User: What chemical problem does this site on bacterial UDP-N-acetylmuramate--alanine ligase pose for a 68-residue minibinder?

Target: MTGSTVLLFSYGTLQKKNVQIANFGRELTGREDALPGYARGIVAIVDPGVAALIGESHYANVEPSSNPEDSVSGTVFEITEEELAAADKYEEAAEYRRISVTLRSGDEAWVYVRA

Starting binder: SMKEVMERVKAYLEENEGIGFEGFKERVEEILEEYREEMRPVLSEEEIERRKAFLMELAKLLYRMQPR

Predicted structure:
């Protein structure tokens, strides 16, 4: 049992080794888990001029689901509290924030969501 | 063109999935400086700066669209 580490859940690009190295300076040790009560959704880009310029009309997101049986599969990583604080600086600059969640395993973890 | 700028930004992001936000912004600023040079003969400096600011915000949106 470690008192100096926390858990970070990723359903996206942080699951890739090159992204882990770029964000944390190392490959992370991960295991499969899931986030209950959330679902992958589709978010429309409302402004058609913006959609045309970026070449995308929609993008995937995760958000709380009205169906309590929904879940989002992903990977949970052990990181230090220092690493979490550094990650907050990256994510805050990109307008992400972290929330505390309970994973399917029963573990409590952090996950970054759009601010 | 503004569309060509966004196509370059999107291609860069696809080729560099691990890039941090600050490094991404630095690359986008380089692309926008090339855009400024291209548009200088036909647009005022004020209009160029407005377009660069708008394009930077679109680039940030594209970056944030990546699932974490």
């Amino acid at each position: 049992m470690t008192g100096s580490t926390v858990l970070l859940f990723s359903y996206g690009t942080l699951q890739k080794k090159n992204v882990q190295i770029a964000n944390f300076g190392r490959e992370l040790t991960g295991r499969e888990d899931a986030l209950p009560g959330y679902a992958r959704g589709i978010v429309a880009i409302v402004d058609p001029g913006v959609a045309a310029l970026i070449g995308e009309s929609h993008y995937a997101n995760v958000e709380p689901s009205s169906n309590p049986e929904d879940s989002v599969s992903g990977t949970v990583f052990e990181i230090t509290e220092e690493e979490l604080a550094a990650a907050d600086k990256y994510e805050e600059a990109a307008e992400y924030r972290r929330i505390s969640v309970t994973l399917r395993s029963g573990d409590e973890a952090w996950v970054y969501v759009r601010a | 063109s503004m569309k060509e700028v966004m196509e370059r930004v999107k291609a860069y992001l696809e080729e560099n999935e691990g890039i941090g936000f600050e490094g991404f912004k630095e690359r986008v600023e380089e692309i926008l400086e090339e855009y400024r040079e291209e548009m200088r003969p036909v647009l005022s400096e004020e209009e160029i700066e407005r377009r660069k600011a708008f394009l930077m915000e679109l680039a940030k949106l594209l970056y944030r669209m990546q699932p974490r």

Reply: The site mixes nonpolar patches with charged side chains and exposed backbone, so a binder must cover greasy surface while giving partners to the polar groups it buries. Every structure and binding effect described here is computed, not measured.

User: Call the best binder so far the template, and make each change to it. How would Leu61Pro alter engagement with the target?

Reply: It weakens predicted engagement, so the template stays. Leu61, in the binder's third helix, only grazes target Val50 and Ile54, yet the mutant has no reliable placement. Proline lacks a backbone NH and probably disturbs the helix.

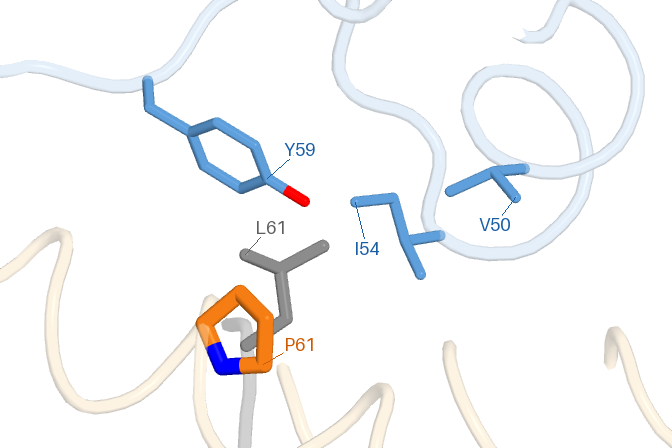
Leu61Pro, with the old side chain gray, the new one orange, and target Val50, Ile54 and Tyr59 blue. Each close-up shows one of several predicted models, with close polar atoms joined by dashes; the text follows the consensus of the predictions, so the two can differ.

User: What happens to binding in the Pro67Glu mutant?

Reply: Predicted binding rises greatly, and this becomes the template. In the binder's tail, proline lies against target Tyr11 and Gly12. Glutamate keeps the Tyr11 contact and a backbone hydrogen bond to target Thr13, and adds a salt bridge to target Arg40. That charge pairing plausibly drives the gain.

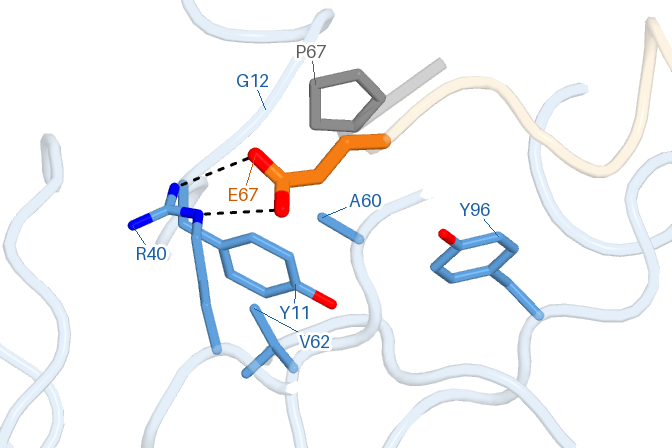
Pro67Glu beside target Tyr11, Gly12 and Arg40.

User: How does Glu17Leu+Gln66Pro alter the interaction?

Reply: The modelled interaction is greatly diminished, and neither change is kept. Glu17 forms a salt bridge with target Lys16, and the Gln66 backbone hydrogen-bonds to target Tyr96. The mutant cannot be placed confidently, leaving the cause unclear.

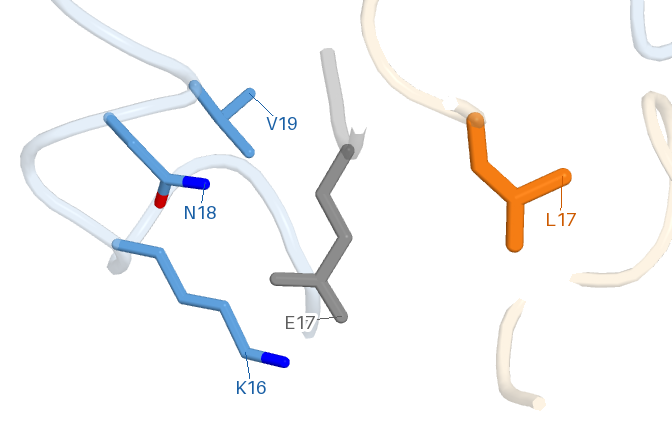
Glu17Leu, overlaid on the template's pose, near target Lys16, Asn18 and Val19.

User: Say we engineer in Arg64Glu+Arg68Gly. Gain, loss, or no real change?

Reply: A large predicted loss, so both arginines stay. Arg64 pairs with target Glu95, while Arg68 pairs with target Glu91 and rests against target Tyr90 and Tyr96. Reversing one charge and deleting the other probably suits this acidic patch poorly, and no dependable pose emerges.

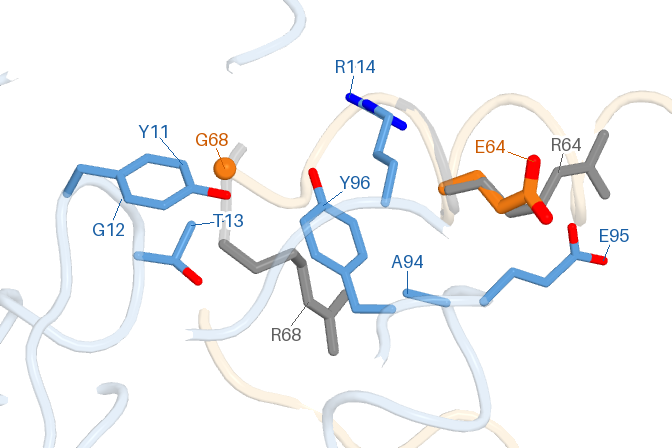
Arg64Glu+Arg68Gly, overlaid on the template's pose, near target Thr13, Glu95 and Tyr96.

User: How would Glu17Lys+Arg64Tyr change engagement?

Reply: It sharply weakens predicted engagement, and the template stands. Lysine would face target Lys16 with a like charge, and tyrosine cannot replace the salt bridge to target Glu95. Either could explain why the mutant's placement is uncertain.

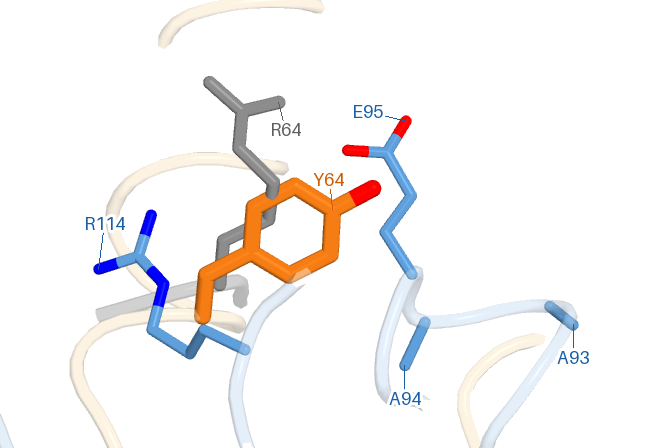
Arg64Tyr near target Ala94, Glu95 and Arg114.

User: What happens to binding with Phe21Trp+Gln66Pro?

Reply: It is predicted to go up, and both changes enter the template. Tryptophan touches target Ala93 as phenylalanine does, and proline retains the backbone bond to target Tyr96. Elsewhere, binder Leu61 gains contact with target Ile54. A larger ring or a stiffer tail might help, but this pair cannot separate them.

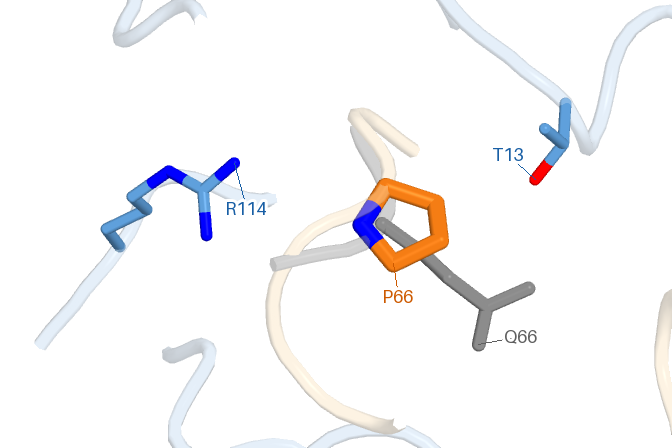
Gln66Pro with target Thr13 and Arg114.

User: State how Met6Gly+Lys10Gly alters the interaction.

Reply: The computed interaction is much diminished, and the pair is dropped. Met6 covers target Leu53, while Lys10 bonds to the target backbone at Ile54 and Gly55 and pairs with target Glu56. Glycines remove those side chains and may loosen the first helix. No trustworthy pose remains.

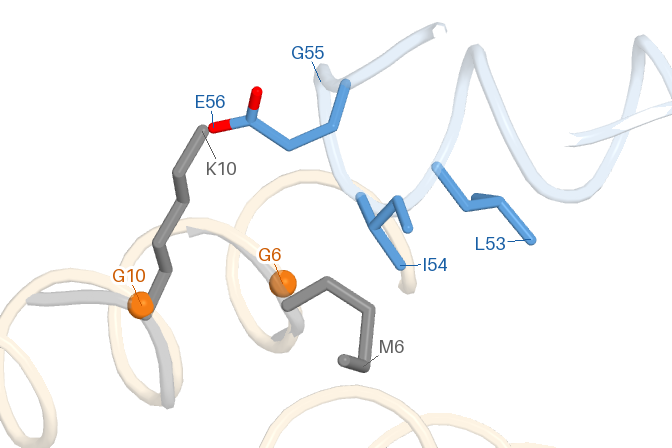
Met6Gly+Lys10Gly, overlaid on the template's pose, near target Leu53 through Glu56.

User: Suppose we introduce Met2Glu. Gain, loss, or neither?

Reply: No real change is predicted, so Met2 stays. Either side chain only brushes target Leu53, which suggests little depends on this position.

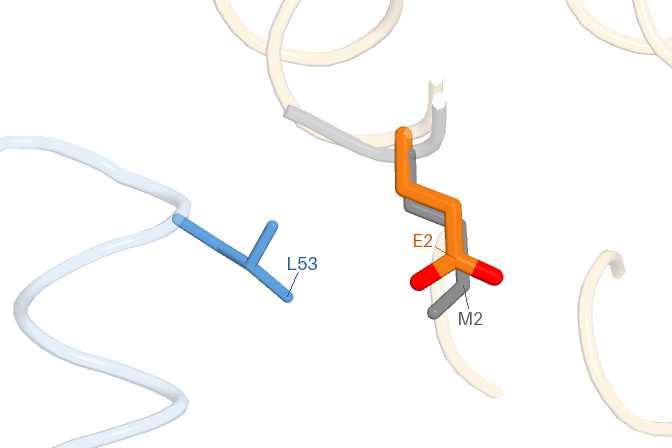
Met2Glu beside target Leu53.

User: How would Pro66Arg+Glu67Pro affect engagement?

Reply: It greatly weakens modelled engagement, and the template holds. Arg66 keeps the backbone bond to target Tyr96, but Pro67 gives up the salt bridge to target Arg40. Given the Pro67Glu result, that loss is the likely cause, though Arg66 may contribute.

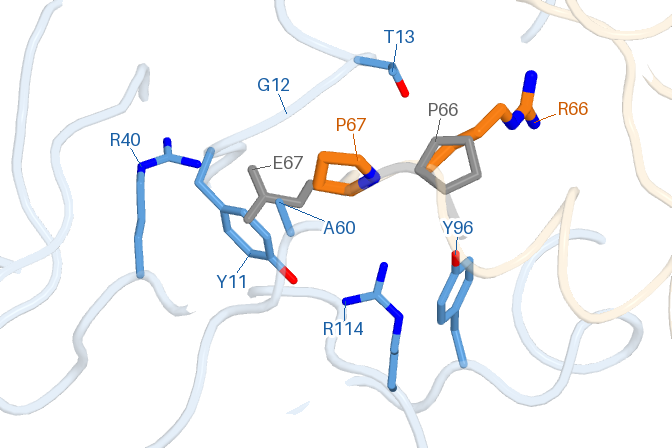
Pro66Arg+Glu67Pro among target Tyr11, Thr13, Arg40 and Tyr96.

User: What happens to binding in the Glu17Ala+Tyr63Phe mutant?

Reply: Predicted binding falls steeply, and neither change is adopted. Alanine cannot pair with target Lys16, and phenylalanine removes the hydroxyl from a ring lying on target Ala93 and Ala94. With no reliable placement, the contacts do not explain so large a drop.

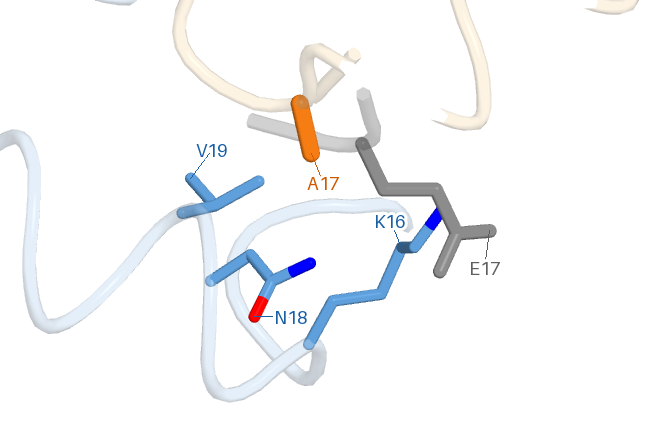
Glu17Ala near target Lys16, Asn18 and Val19.

User: How does Glu17Leu alone alter the interaction?

Reply: It leaves the predicted interaction about unaltered, so Glu17 stays. Leucine trades the salt bridge for packing against target Lys16, suggesting the charge is dispensable. This mutant differs from the earlier Glu17Leu+Gln66Pro only by Trp21, so tryptophan appears to help, at least in that background.

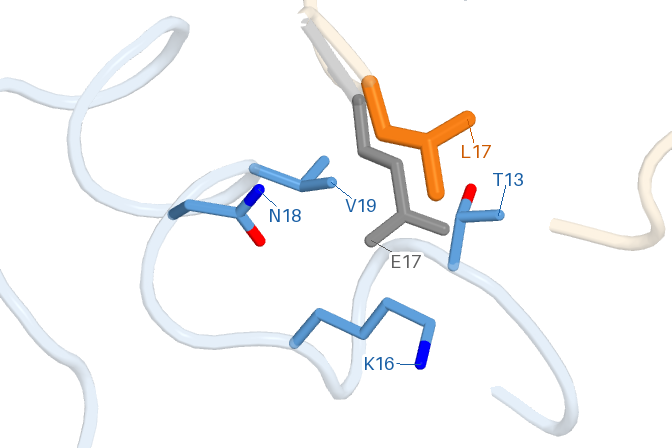
Glu17Leu with target Thr13, Lys16, Asn18 and Val19.

User: Say we build in Tyr63Met+Met65Tyr. Gain, loss, or no real change?

Reply: A large computed loss, leaving the template as it is. Tyr63 covers target Ala93 and Ala94, and Met65 lies against target Glu56 and Tyr59. The mutant finds no convincing pose, perhaps because it loses a flat ring at one position or adds bulk at the other.

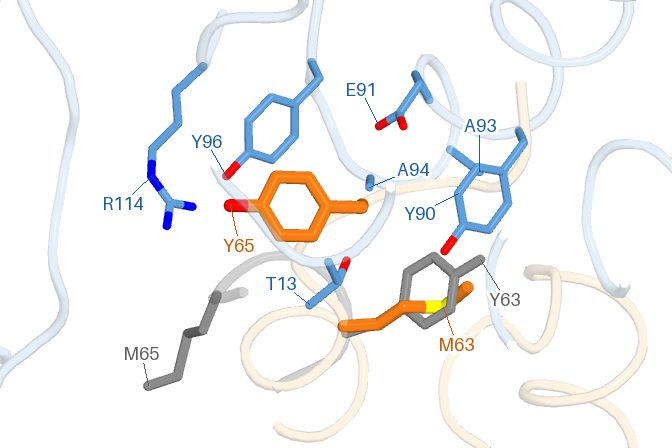
Tyr63Met+Met65Tyr, overlaid on the template's pose, near target Ala93, Ala94 and Arg114.

User: How would Phe54Lys change engagement?

Reply: It weakens predicted engagement severely and is discarded. Binder Phe54, in the third helix, sits on target Val50 and Leu53. A charge against that nonpolar patch is probably costly to strip of water, and the mutant cannot be positioned reliably.

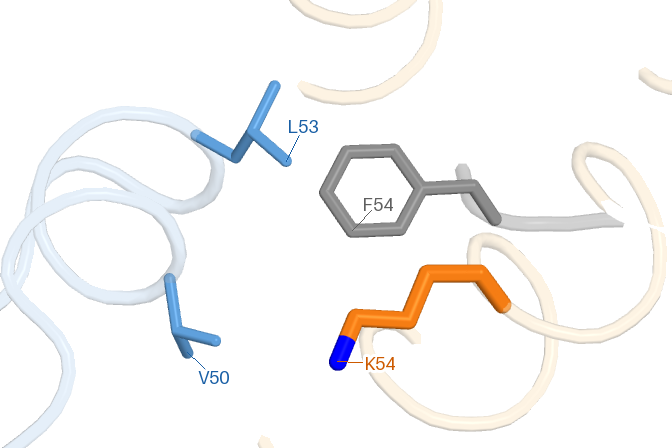
Phe54Lys beside target Val50 and Leu53.

User: What happens to binding with Leu58Val+Tyr63Trp?

Reply: It is expected to go up, and this becomes the template. Valine preserves leucine's contacts with target Val50, Leu53 and Ile54. Tryptophan still covers target Ala93 and Ala94 and also reaches target Tyr90. Broader packing may outweigh binder Lys10 losing its salt bridge to target Glu56, though neither change can claim the gain alone.

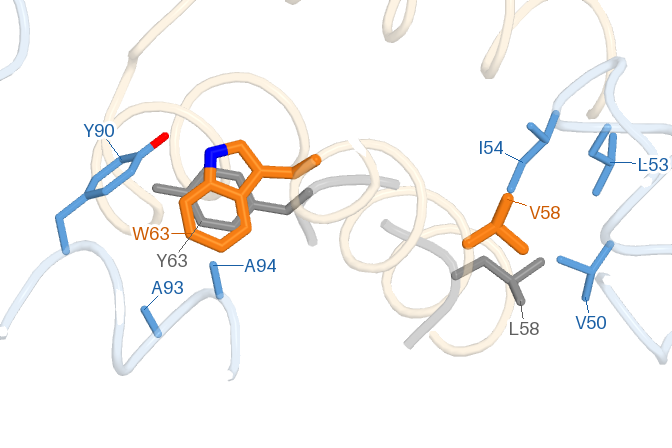
Leu58Val+Tyr63Trp with target Val50, Leu53, Ile54, Tyr90, Ala93 and Ala94.

User: State how Trp63Tyr+Pro66Gln alters the interaction.

Reply: The predicted interaction is greatly diminished, so neither reversal is kept. Tyrosine touches target Ala94 but loses target Tyr90 and Ala93, while glutamine maintains the backbone bond to target Tyr96. Reduced packing, a floppier tail or both could be responsible.

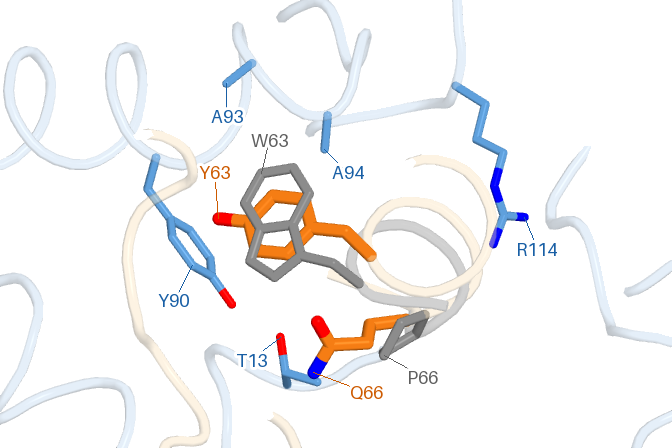
Trp63Tyr+Pro66Gln near target Thr13, Tyr90, Ala93 and Ala94.

User: Suppose we make Leu61Phe. Gain, loss, or neither?

Reply: A predicted loss, so Leu61 remains. Phenylalanine keeps leucine's contacts with target Ile54 and Tyr59 and adds target Ile45 and Val50, but binder Met65 loses its contact with Tyr59. The ring may crowd its neighbour: touching more need not mean fitting better.

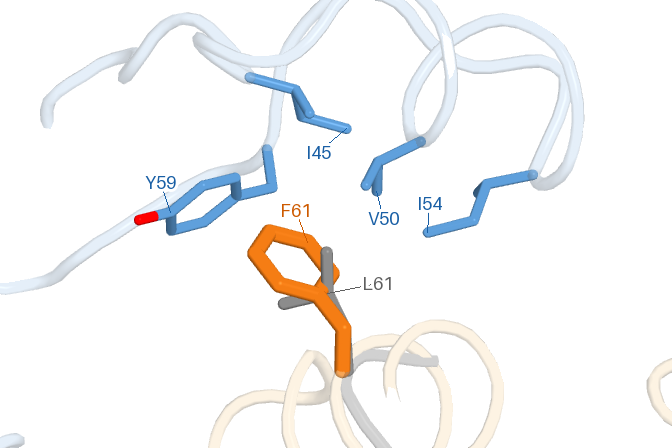
Leu61Phe among target Ile45, Val50, Ile54 and Tyr59.

User: How would Met6Leu+Gly20Ile affect engagement?

Reply: It greatly weakens computed engagement, and the template stays. Leucine keeps target Leu53 and adds target Ile54, while binder position 20 only skims the target before and after. These contacts do not explain the drop, though the binder's loop may need glycine's flexibility.

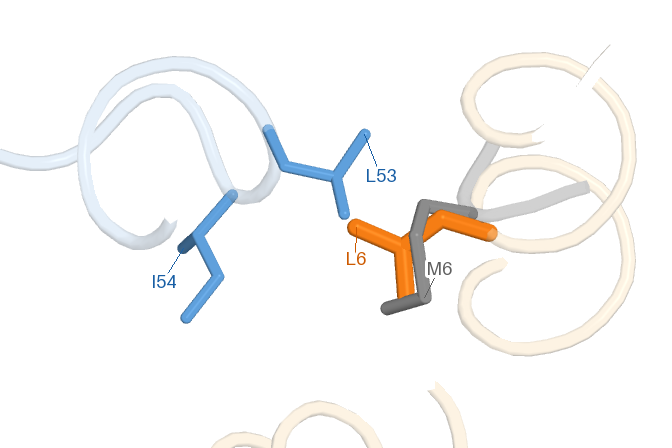
Met6Leu beside target Leu53 and Ile54.

User: What happens to binding in the Ile19Pro+Phe54Trp mutant?

Reply: Predicted binding drops sharply, and both changes are set aside. Ile19 hardly reaches target Tyr90, whereas Phe54 rests on target Val50 and Leu53. Proline could distort the loop, or tryptophan could be too bulky, but there is no dependable pose to judge from.

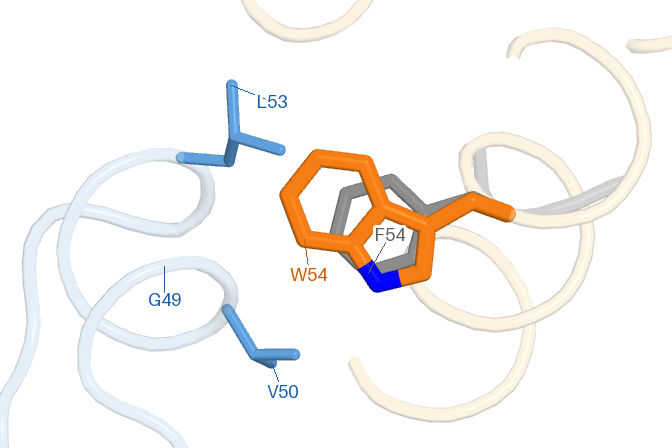
Phe54Trp, overlaid on the template's pose, near target Gly49, Val50 and Leu53.

User: How does Trp63Tyr+Arg64Lys alter the interaction?

Reply: The modelled interaction is essentially unaltered, so the template is retained. Tyrosine loses target Tyr90 but holds both alanines. Lysine preserves the salt bridge to target Glu95 without arginine's close approach to the like-charged target Arg114. These effects may cancel, or tyrosine may be adequate, which would point to Pro66Gln in the earlier Trp63Tyr+Pro66Gln loss.

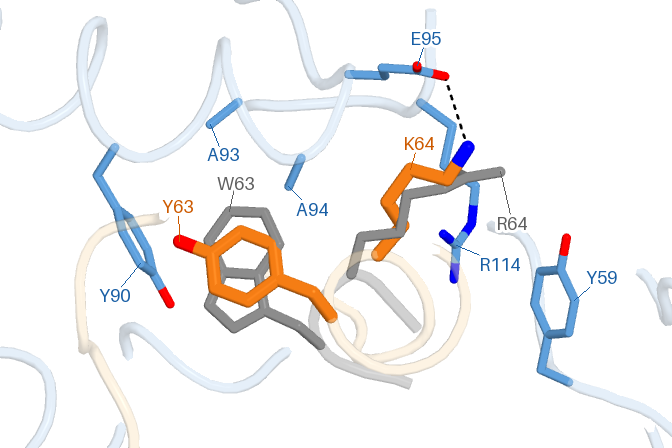
Trp63Tyr+Arg64Lys near target Tyr90, Ala93, Ala94, Glu95 and Arg114.

User: Which design comes out best overall?

Reply: The one carrying Phe21Trp+Leu58Val+Tyr63Trp+Gln66Pro+Pro67Glu. Its interface is modelled confidently, and its predicted binding is far better than the starting binder's.

Final binder: SMKEVMERVKAYLEENEGIGWEGFKERVEEILEEYREEMRPVLSEEEIERRKAFLMEVAKLLWRMPER

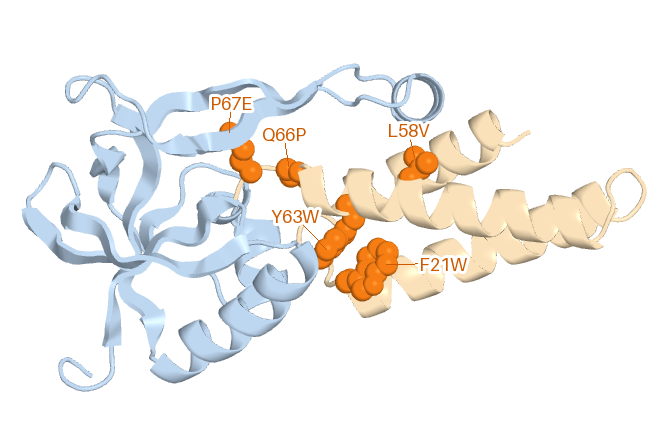
The final complex, with the target pale blue, the binder pale orange, and side chains that differ from the start as orange spheres.

User: What does this target want from a binder?

Reply: The predictions favor a tail that hydrogen-bonds to the target backbone around Gly12 to Leu14 and matches nearby charges. The clearest preference is binder Glu67 facing target Arg40. Positive side chains also appear to suit binder positions 64 and 68, opposite target Glu95 and Glu91, with either arginine or lysine plausible at 64.

They also favor nonpolar side chains of fitting size over target Val50, Leu53, Ile54 and Tyr59, supplied by binder Met6, Phe54, Val58, Leu61 and Met65. Aromatic rings at binder positions 21 and 63 cover the surface around target Ala93, and binder Pro66 may steady the tail, though much of this evidence comes from paired changes.

In the binder, the predictions argue against lysine at 54 and proline or phenylalanine at 61. Less certainly, they discourage putting glycines in the first helix, replacing Gly20, or stripping the positive charges from 64 and 68.